# Tuning a minibinder against holo-[acyl-carrier-protein] synthase

The target was holo-[acyl-carrier-protein] synthase from Thermodesulfobacteriales.

Target sequence: MLVGVGVDLVAVERVARLWKRYGKRFLRFFAEEEVAYARSRARGAEALAGAWAAKEALGKALGTGLSGFSPREVALVRRENGAPELRLSGRVARILEERKARAWVSLTHEAGVAAAVVILERS

Starting minibinder: MTVQEKAEKLADKLEEKGYDESLFPISSFIDSLIEGGNGATMEQLLEFLDFTKEEAEEAIEEDKDSEEDVELYEKDLELIDEIKELVKKL

Modelled complex:
């Protein structure tokens, strides 16, 4: 049963500017895995833009925004086949457990914009 | 005033003050409130501001040997407190 849906768009150029200007102060809003993945990519800012879009999309699906947990607790990770997946930890993981929900994510990029959709499914 | 109207007023006040984008997650949260898309309340924005403050305090402890980094994070703390006061007035 679907119990939430969220979508968000993030401009890659904005993320590139923030990363360049603020460095580690900007990166501290991401999980270490997300930062490592972005640093491994020629288009790392695109990877971080997708990760932020996924965090915001989850907040929209929950109906609370990112309140009550750190953005780092919502990590966009990659399966062996490259498919995106959300790894939830800490307080956000407990919220999903309390709602008996699983989070699904899909990403795309086009024209300098990263888009993410998150669906919450009650198991 | 609606949450969206309060968020719009807050965004206008922050623009007037020329606040730095160093606190991108806060501006992102406010933009989402204006859109009406994240379902959050002004109280939840205050909770998010508290989490962001805790993260800045943690960064200070991690980077305490760098006077430059500590100074930048301390400016972030001051900015967060100012934003909280603006939110409380709305």
């Amino acid at each position: 049963m679907l119990v939430g849906v969220g979508v968000d768009l993030v401009a890659v150029e904005r993320v590139a500017r923030l990363w360049k200007r603020y460095g580690k102060r900007f990166l501290r809003f991401f999980a270490e895995e997300e930062v490592a993945y972005a640093r491994s990519r020629a288009r790392g800012a695109e990877a971080l833009a997708g990760a932020w879009a996924a965090k915001e999309a989850l907040g929209k699906a929950l109906g609370t925004g990112l309140s009550g947990f750190s953005p780092r607790e919502v990590a966009l990770v990659r399966r062996e086949n490259g498919a995106p997946e959300l790894r939830l930890s800490g307080r956000v993981a407990r919220i999903l457990e309390e709602r008996k929900a699983r989070a699904w994510v899909s990403l795309t990029h086009e024209a300098g914009v990263a888009a993410a959709v998150v669906i919450l499914e009650r198991s | 005033m609606t949450v969206q109207e309060k968020a719009e007023k807050l965004a206008d006040k922050l623009e007037e003050k020329g606040y730095d984008e160093s606190l991108f997650p806060i501006s992102s949260f406010i933009d989402s409130l204006i859109e009406g898309g994240n379902g959050a309340t002004m109280e939840q924005l205050l909770e998010f501001l508290d989490f962001t403050k805790e993260e800045a305090e943690e960064a200070i402890e991690e980077d305490k040997d760098s006077e430059e980094d500590v100074e930048l994070y301390e400016k972030d703390l001051e900015l967060i407190d100012e934003i909280k006061e603006l939110v409380k007035k709305l």

Every structure and binding outcome here was predicted by computation, and none was measured.

## Helix 3 and its neighbours

The first mutant combined G37W, A40T and F51P, and ranked far worse than the starting design, which served as the reference. The binder's Ala40 had rested on target Thr64, and its Phe51 on target Gly68 and Phe69. The mutant could not be placed reliably, but proline lacks a backbone NH and may have disrupted helix 3.

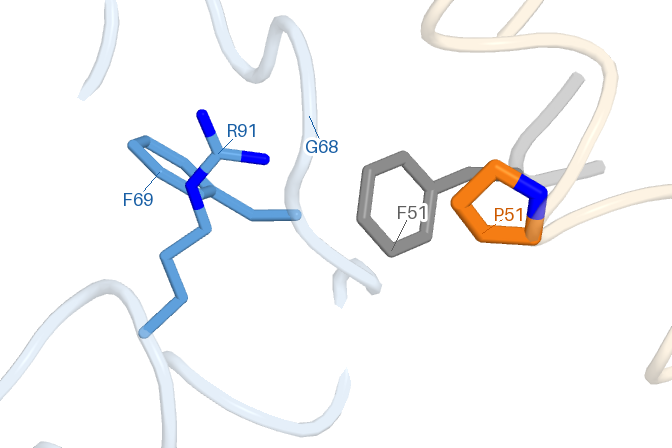
F51P beside target Gly68, Phe69 and Arg91, with the old side chain gray, the new one orange and the target's residues blue. The close-ups each come from a single predicted structure, whose polar contacts are dashed; some don't hold up in repeat predictions, and the text doesn't count them.

With T52K, E58Q and L72A, predicted affinity was lower. In the reference, binder Glu58 formed a salt bridge with target Arg72, binder Leu72 lay against target Arg25, and binder Thr52 had no lasting partner. Losing a charge and shortening a side chain could both have mattered, but the mutant's pose was too uncertain to tell.

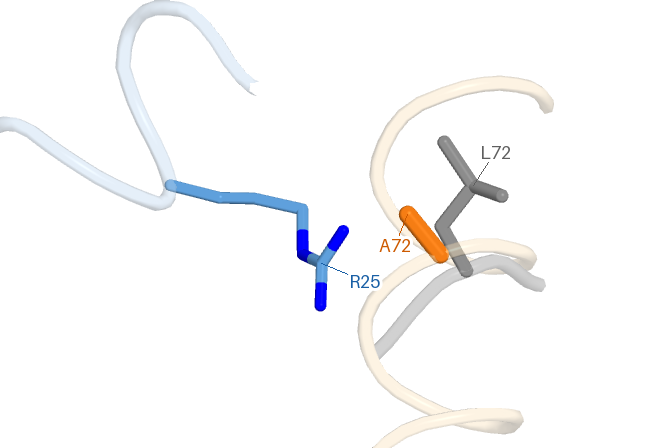
L72A next to target Arg25.

G39N and D76E left the ranking about the same, and were not kept. Binder loop position 39 only grazed target Gly63 either way. In helix 4, the longer Glu76 preserved the salt bridge to target Arg25 and also reached Arg28, with no evident benefit.

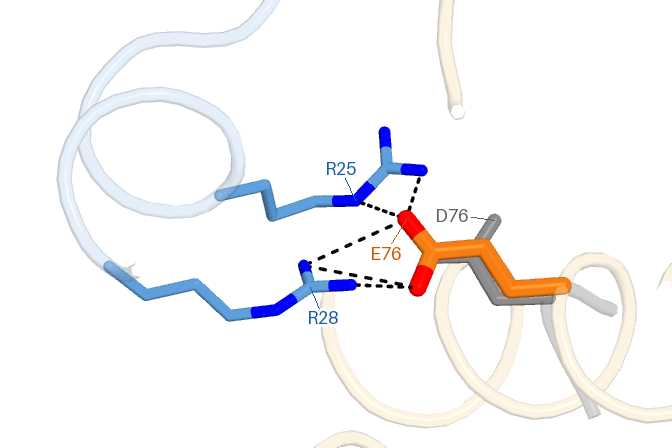
D76E with target Arg25 and Arg28.

A mutant carrying P25V and F48L was predicted to bind worse. In helix 2 of the binder, Val25 met target Phe29 and Trp52 just as proline had. In helix 3, Phe48 had spanned target Leu66 and Pro71, whereas leucine only brushed Leu66, suggesting that this hydrophobic patch was left underfilled.

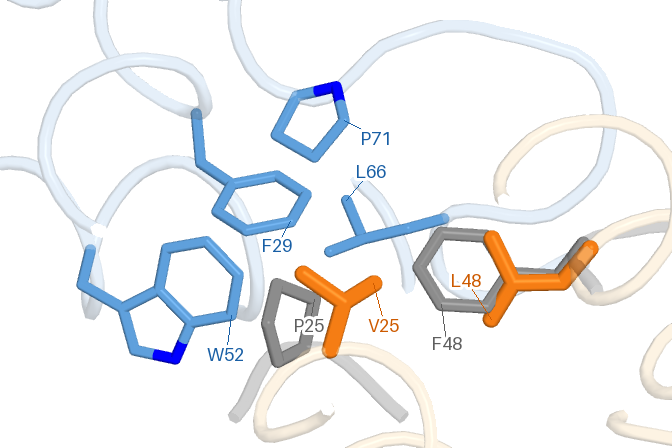
P25V and F48L among target Phe29, Trp52, Leu66 and Pro71.

## The aromatic side chains of helices 2 and 3

Together, F24V, E55L and E58Q ranked worse. Binder Phe24 had nestled among target Arg14, Leu18, Phe26 and Trp52, and valine reached only Leu18. Binder Leu55 traded a salt bridge to target Arg28 and a hydrogen bond to Ser70 for contact with target Phe29, while binder Gln58 let go of Arg72. Either the emptier pocket or the missing charges could explain the drop.

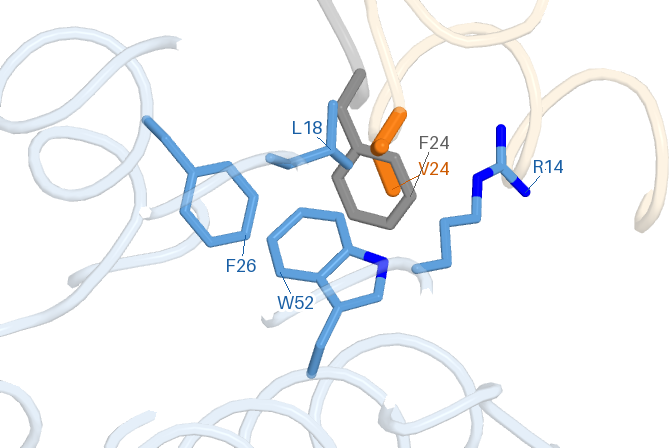
F24V with target Arg14, Leu18, Phe26 and Trp52.

Q44K, F51W and D76Q made little difference to predicted affinity and were set aside. Binder Lys44 left target Thr64 but made a backbone hydrogen bond to Ser67. Binder Trp51 shifted from target Gly68 and Phe69 to Phe29, Ser70 and Pro71, and binder Gln76 held target Arg25 by a hydrogen bond instead of a salt bridge. Gains and losses may have cancelled.

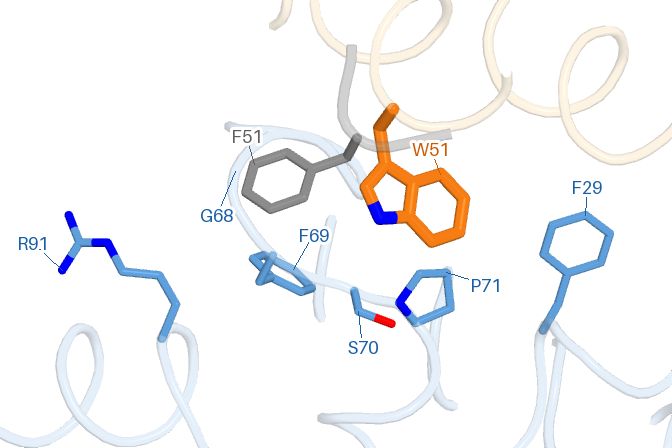
F51W with target Phe29, Gly68, Phe69, Ser70, Pro71 and Arg91.

The E21R, F29I and T52G mutant was expected to be a weaker binder. No dependable pose emerged, so any explanation is tentative. Arginine replaced a binder glutamate that had paired with target Arg14, inviting repulsion. Isoleucine replaced the binder ring lying along target Gly65, Leu66 and Ser67, and glycine may have loosened helix 3.

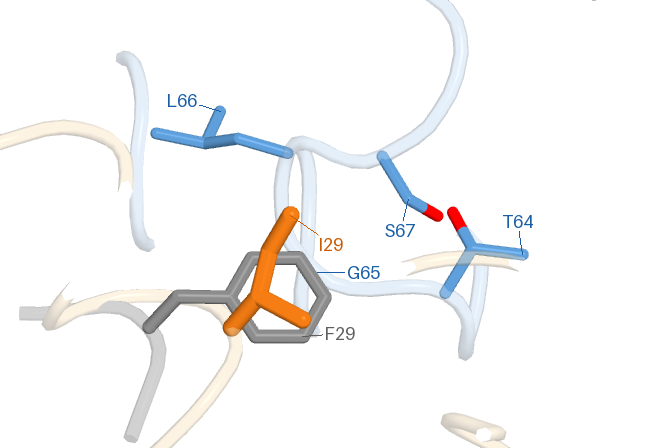
F29I beside target Thr64, Gly65, Leu66 and Ser67.

F29Y, F51W and A59V also lowered predicted affinity. Binder Tyr29 hydrogen-bonded to the backbone of target Thr64 but lost Leu66 and Ser67. Binder Trp51 again moved toward target Pro71, and binder Val59 lost alanine's contact with target Arg28. Since Trp51 had been tolerated in other company, the other substitutions or their combination seemed likelier causes.

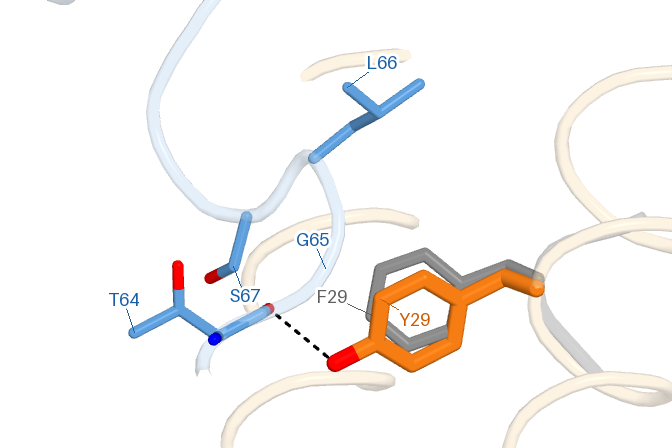
F29Y beside target Thr64, Gly65, Leu66 and Ser67.

## Helix 2 and the loop leading into it

With S22Y and S27F, the design was predicted to bind about as well as the reference, which stayed in place. The binder's new tyrosine leaned on target Tyr22 and Arg25, giving up serine's hydrogen bond to the latter. Binder Phe27 merely skimmed target Arg14, to which serine had been hydrogen-bonded. Neither bond appeared essential.

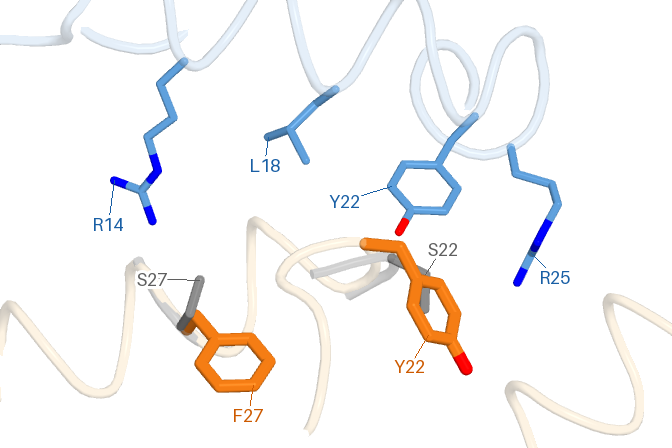
S22Y and S27F near target Arg14, Leu18, Tyr22 and Arg25.

Combining E21I, F24W and P25M gave a mutant that ranked worse. Binder Ile21 could not form the salt bridge to target Arg14, and binder Trp24 kept Leu18, Phe26 and Trp52 but also lost Arg14. Binder Met25 extended to target Pro71. Farther off, binder Asn38 lost its backbone bonds to target Thr64 and Gly65, so the added bulk may have altered how the binder sat.

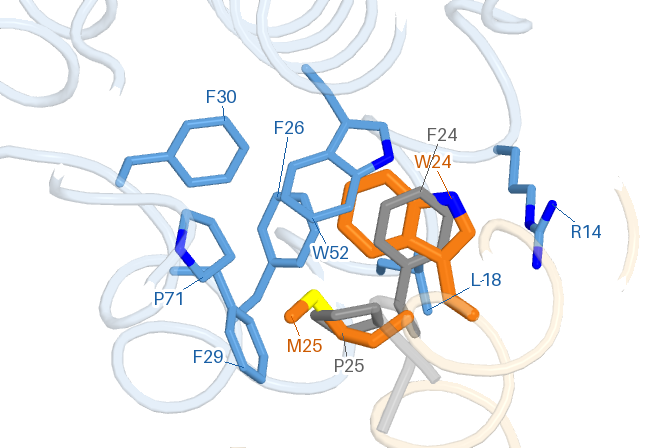
F24W and P25M among target Arg14, Leu18, Phe26, Phe29, Trp52 and Pro71.

Predicted affinity hardly moved with E21D and L72Y, and neither was retained. Binder Asp21 maintained the salt bridge to target Arg14 and the contact with Leu18, while binder Tyr72 lay against target Arg25 as leucine had. At position 21, charge seemed to matter more than length.

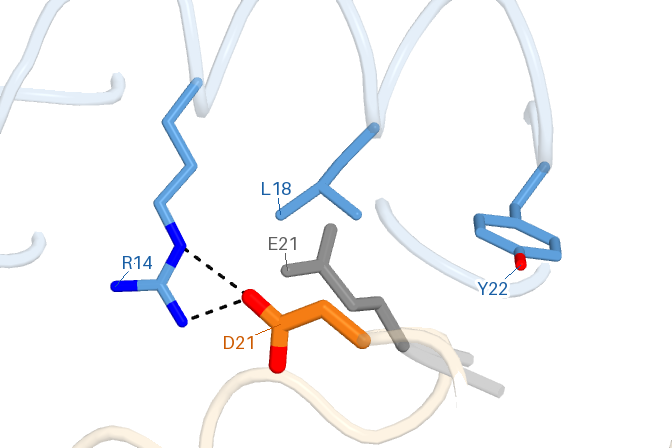
E21D with target Arg14, Leu18 and Tyr22.

F24M paired with E58A was predicted to bind worse. Binder Met24 touched the same target residues as phenylalanine, though a flexible chain may fill an aromatic pocket less snugly. Binder Ala58 forfeited the salt bridge to target Arg72, and binder Glu21 slipped away from target Arg14 and Leu18.

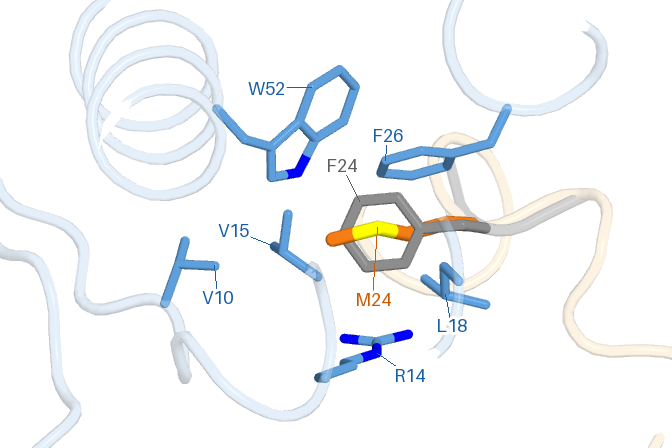
F24M among target Val10, Arg14, Val15, Leu18, Phe26 and Trp52.

The S22A and S28E mutant ranked level with the reference and did not replace it. Binder Ala22 made only faint contact with target Tyr22 and Arg25. Binder Glu28 gave up serine's hydrogen bonds to target Trp52 and Glu56 and formed a salt bridge with Arg14, perhaps offset by its closeness to the target's acidic Asp8 and Glu56.

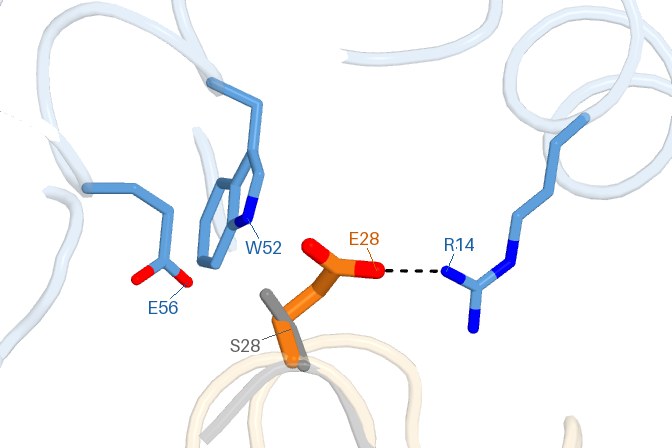
S28E with target Arg14, Trp52 and Glu56.

## Helix 3 along the target's glycine-rich loop

Q44E with F48V was expected to make a weaker binder. Binder Glu44 kept target Ser67 but lost Thr64, and binder Val48 touched Ser67 in place of Leu66 and Pro71. As with leucine earlier, a smaller residue at position 48 apparently could not cover that patch.

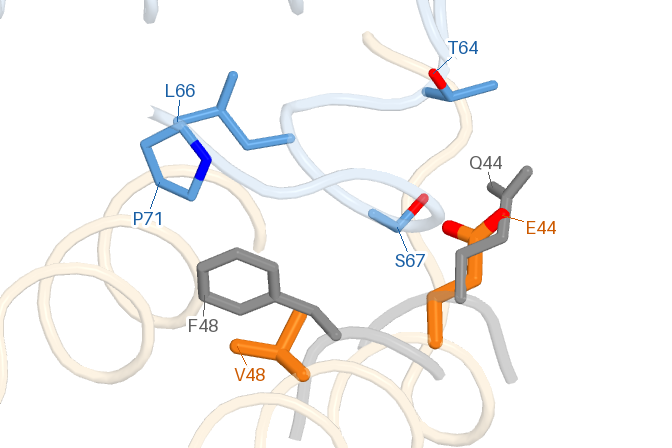
Q44E and F48V with target Thr64, Leu66, Ser67 and Pro71.

Q44H with F51I ranked far better, and this mutant became the reference. Binder His44 lay against target Thr64 and Ser67, as glutamine had. Binder Ile51 retained target Gly68 and Phe69 and added Ser70. Nearby, binder Glu54 gained a salt bridge to target Arg91, although binder Asn38 lost its backbone bonds to the loop. Compact isoleucine may have let helix 3 settle more comfortably, but these modest contact changes did not fully explain the gain, and neither substitution was tested alone.

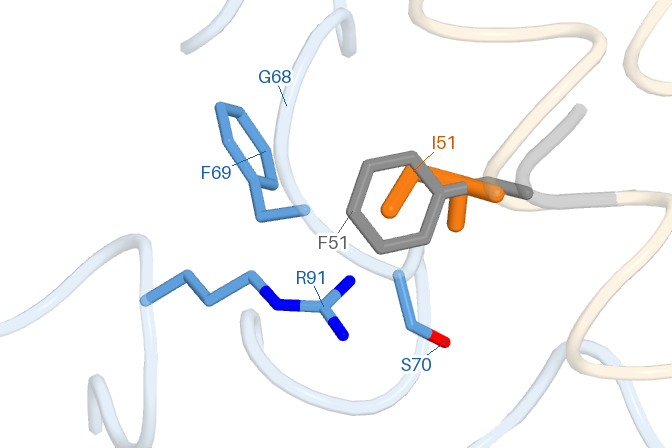
F51I with target Gly68, Phe69, Ser70 and Arg91.

## The polar borders of the interface

Added to this reference, D20T, S32D and E47I lowered predicted affinity. Binder Thr20 lost aspartate's hydrogen bond to target Tyr22. In helix 2, binder Ser32 had only grazed target Lys60, and aspartate there brought a negative charge close to target Asp8 and Glu56, a likely source of repulsion. Binder Ile47 made firmer contact with target Ser67, apparently not enough to compensate.

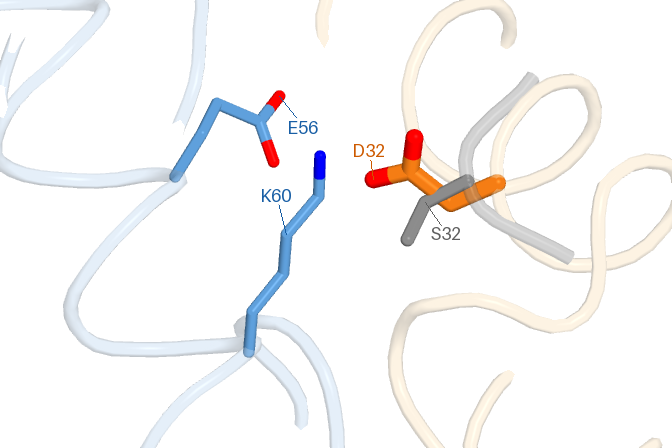
S32D near target Glu56 and Lys60.

The mutant with F24M, G36L and E55V was predicted to bind far worse. Binder Met24 exchanged target Phe29 for Arg14, and binder Leu36 picked up target Lys60. Binder Val55 lay against target Arg28 and Phe29, abandoning glutamate's contacts with Ser70 and Arg72, and binder Glu58 lost its bridge to Arg72 too. The new nonpolar contacts seemed poor replacements for the polar ones.

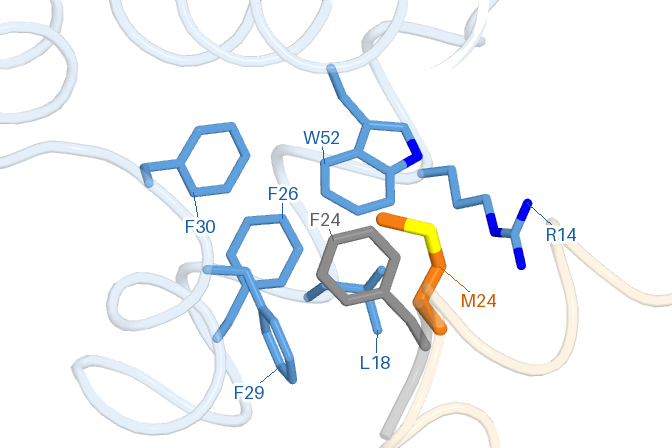
F24M among target Arg14, Leu18, Phe26, Phe29, Phe30 and Trp52.

D20K, E21L and S27E produced a much lower predicted affinity. None of the new binder side chains found a stable partner. Gone were the hydrogen bond from Asp20 to target Tyr22, the salt bridges from Glu21 to target Arg14 and Arg17, and the hydrogen bond from Ser27 to target Arg14. Binder Phe24 also parted from target Leu18 and Phe26, suggesting that the acidic loop had helped hold it there.

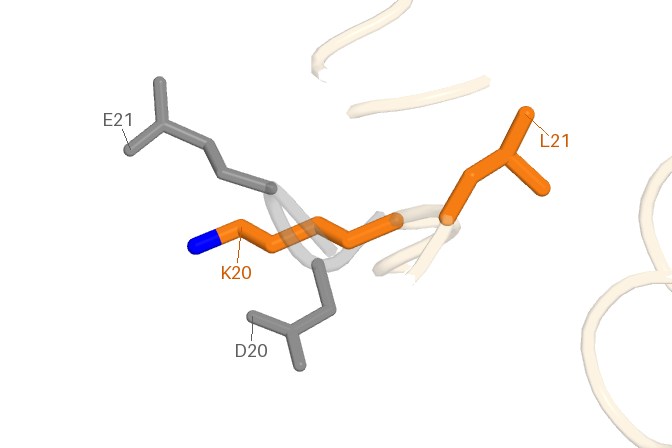
E21L and D20K, with the old binder laid onto the new pose.

With S27Q, F29Q and E47N, the mutant ranked better and took over as the reference. Binder Gln27 only brushed target Arg14. Binder Gln29 gave up the ring's contacts with target Gly65 and Ser67, but stayed against Leu66 and hydrogen-bonded to its backbone and to Glu56, which binder Ser28 released. Binder Asn47 turned a glancing contact with target Ser67 into a hydrogen bond. Neutral amides plausibly suited the loop's exposed polar groups, though their separate contributions were unknown.

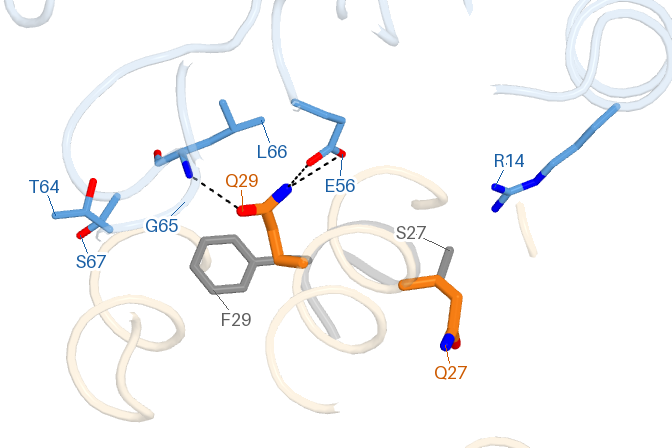
F29Q and S27Q with target Arg14, Glu56, Thr64, Gly65, Leu66 and Ser67.

## What the target wants from a binder

The best design carried S27Q, F29Q, Q44H, E47N and F51I. It ranked far better than the start, and its interface was predicted with confidence.

Final sequence: MTVQEKAEKLADKLEEKGYDESLFPIQSQIDSLIEGGNGATMEHLLNFLDITKEEAEEAIEEDKDSEEDVELYEKDLELIDEIKELVKKL

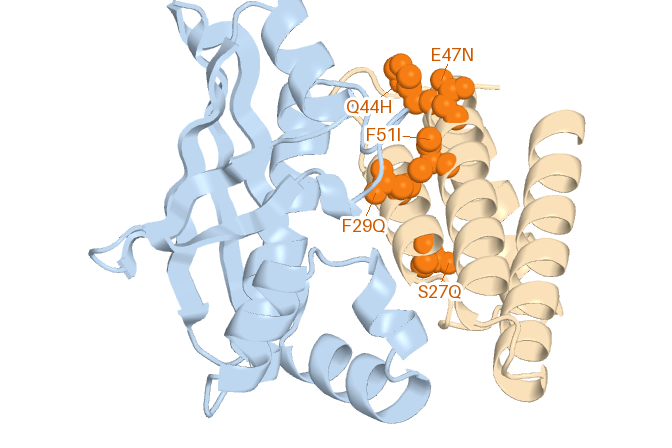
The final complex, with the target pale blue, the binder pale orange and the side chains that differ from the start as orange spheres.

The predictions favored phenylalanine at binder position 24, against target Leu18, Phe26, Phe29 and Trp52, and at position 48, over target Leu66 and Pro71. Every mutant that replaced either ranked worse, although each carried other substitutions too.

Along the target's loop from Gly63 to Ser70, they favored compact isoleucine at binder position 51 together with histidine at 44, and hydrogen-bonding amides at 29 and 47. Around this core, they favored acidic binder residues: Asp20 at target Tyr22, glutamate or aspartate at 21 near target Arg14 and Arg17, Glu54 at target Arg91, and Glu55 and Glu58 at target Arg72. Binder positions 22, 27 and 76 appeared more forgiving.

The changes to avoid, as far as these combined substitutions could show, were shrinking the phenylalanine anchors, removing the acids at binder positions 20, 21, 55 and 58, putting proline into helix 3, and adding a negative charge near target Asp8 and Glu56 without a compensating partner.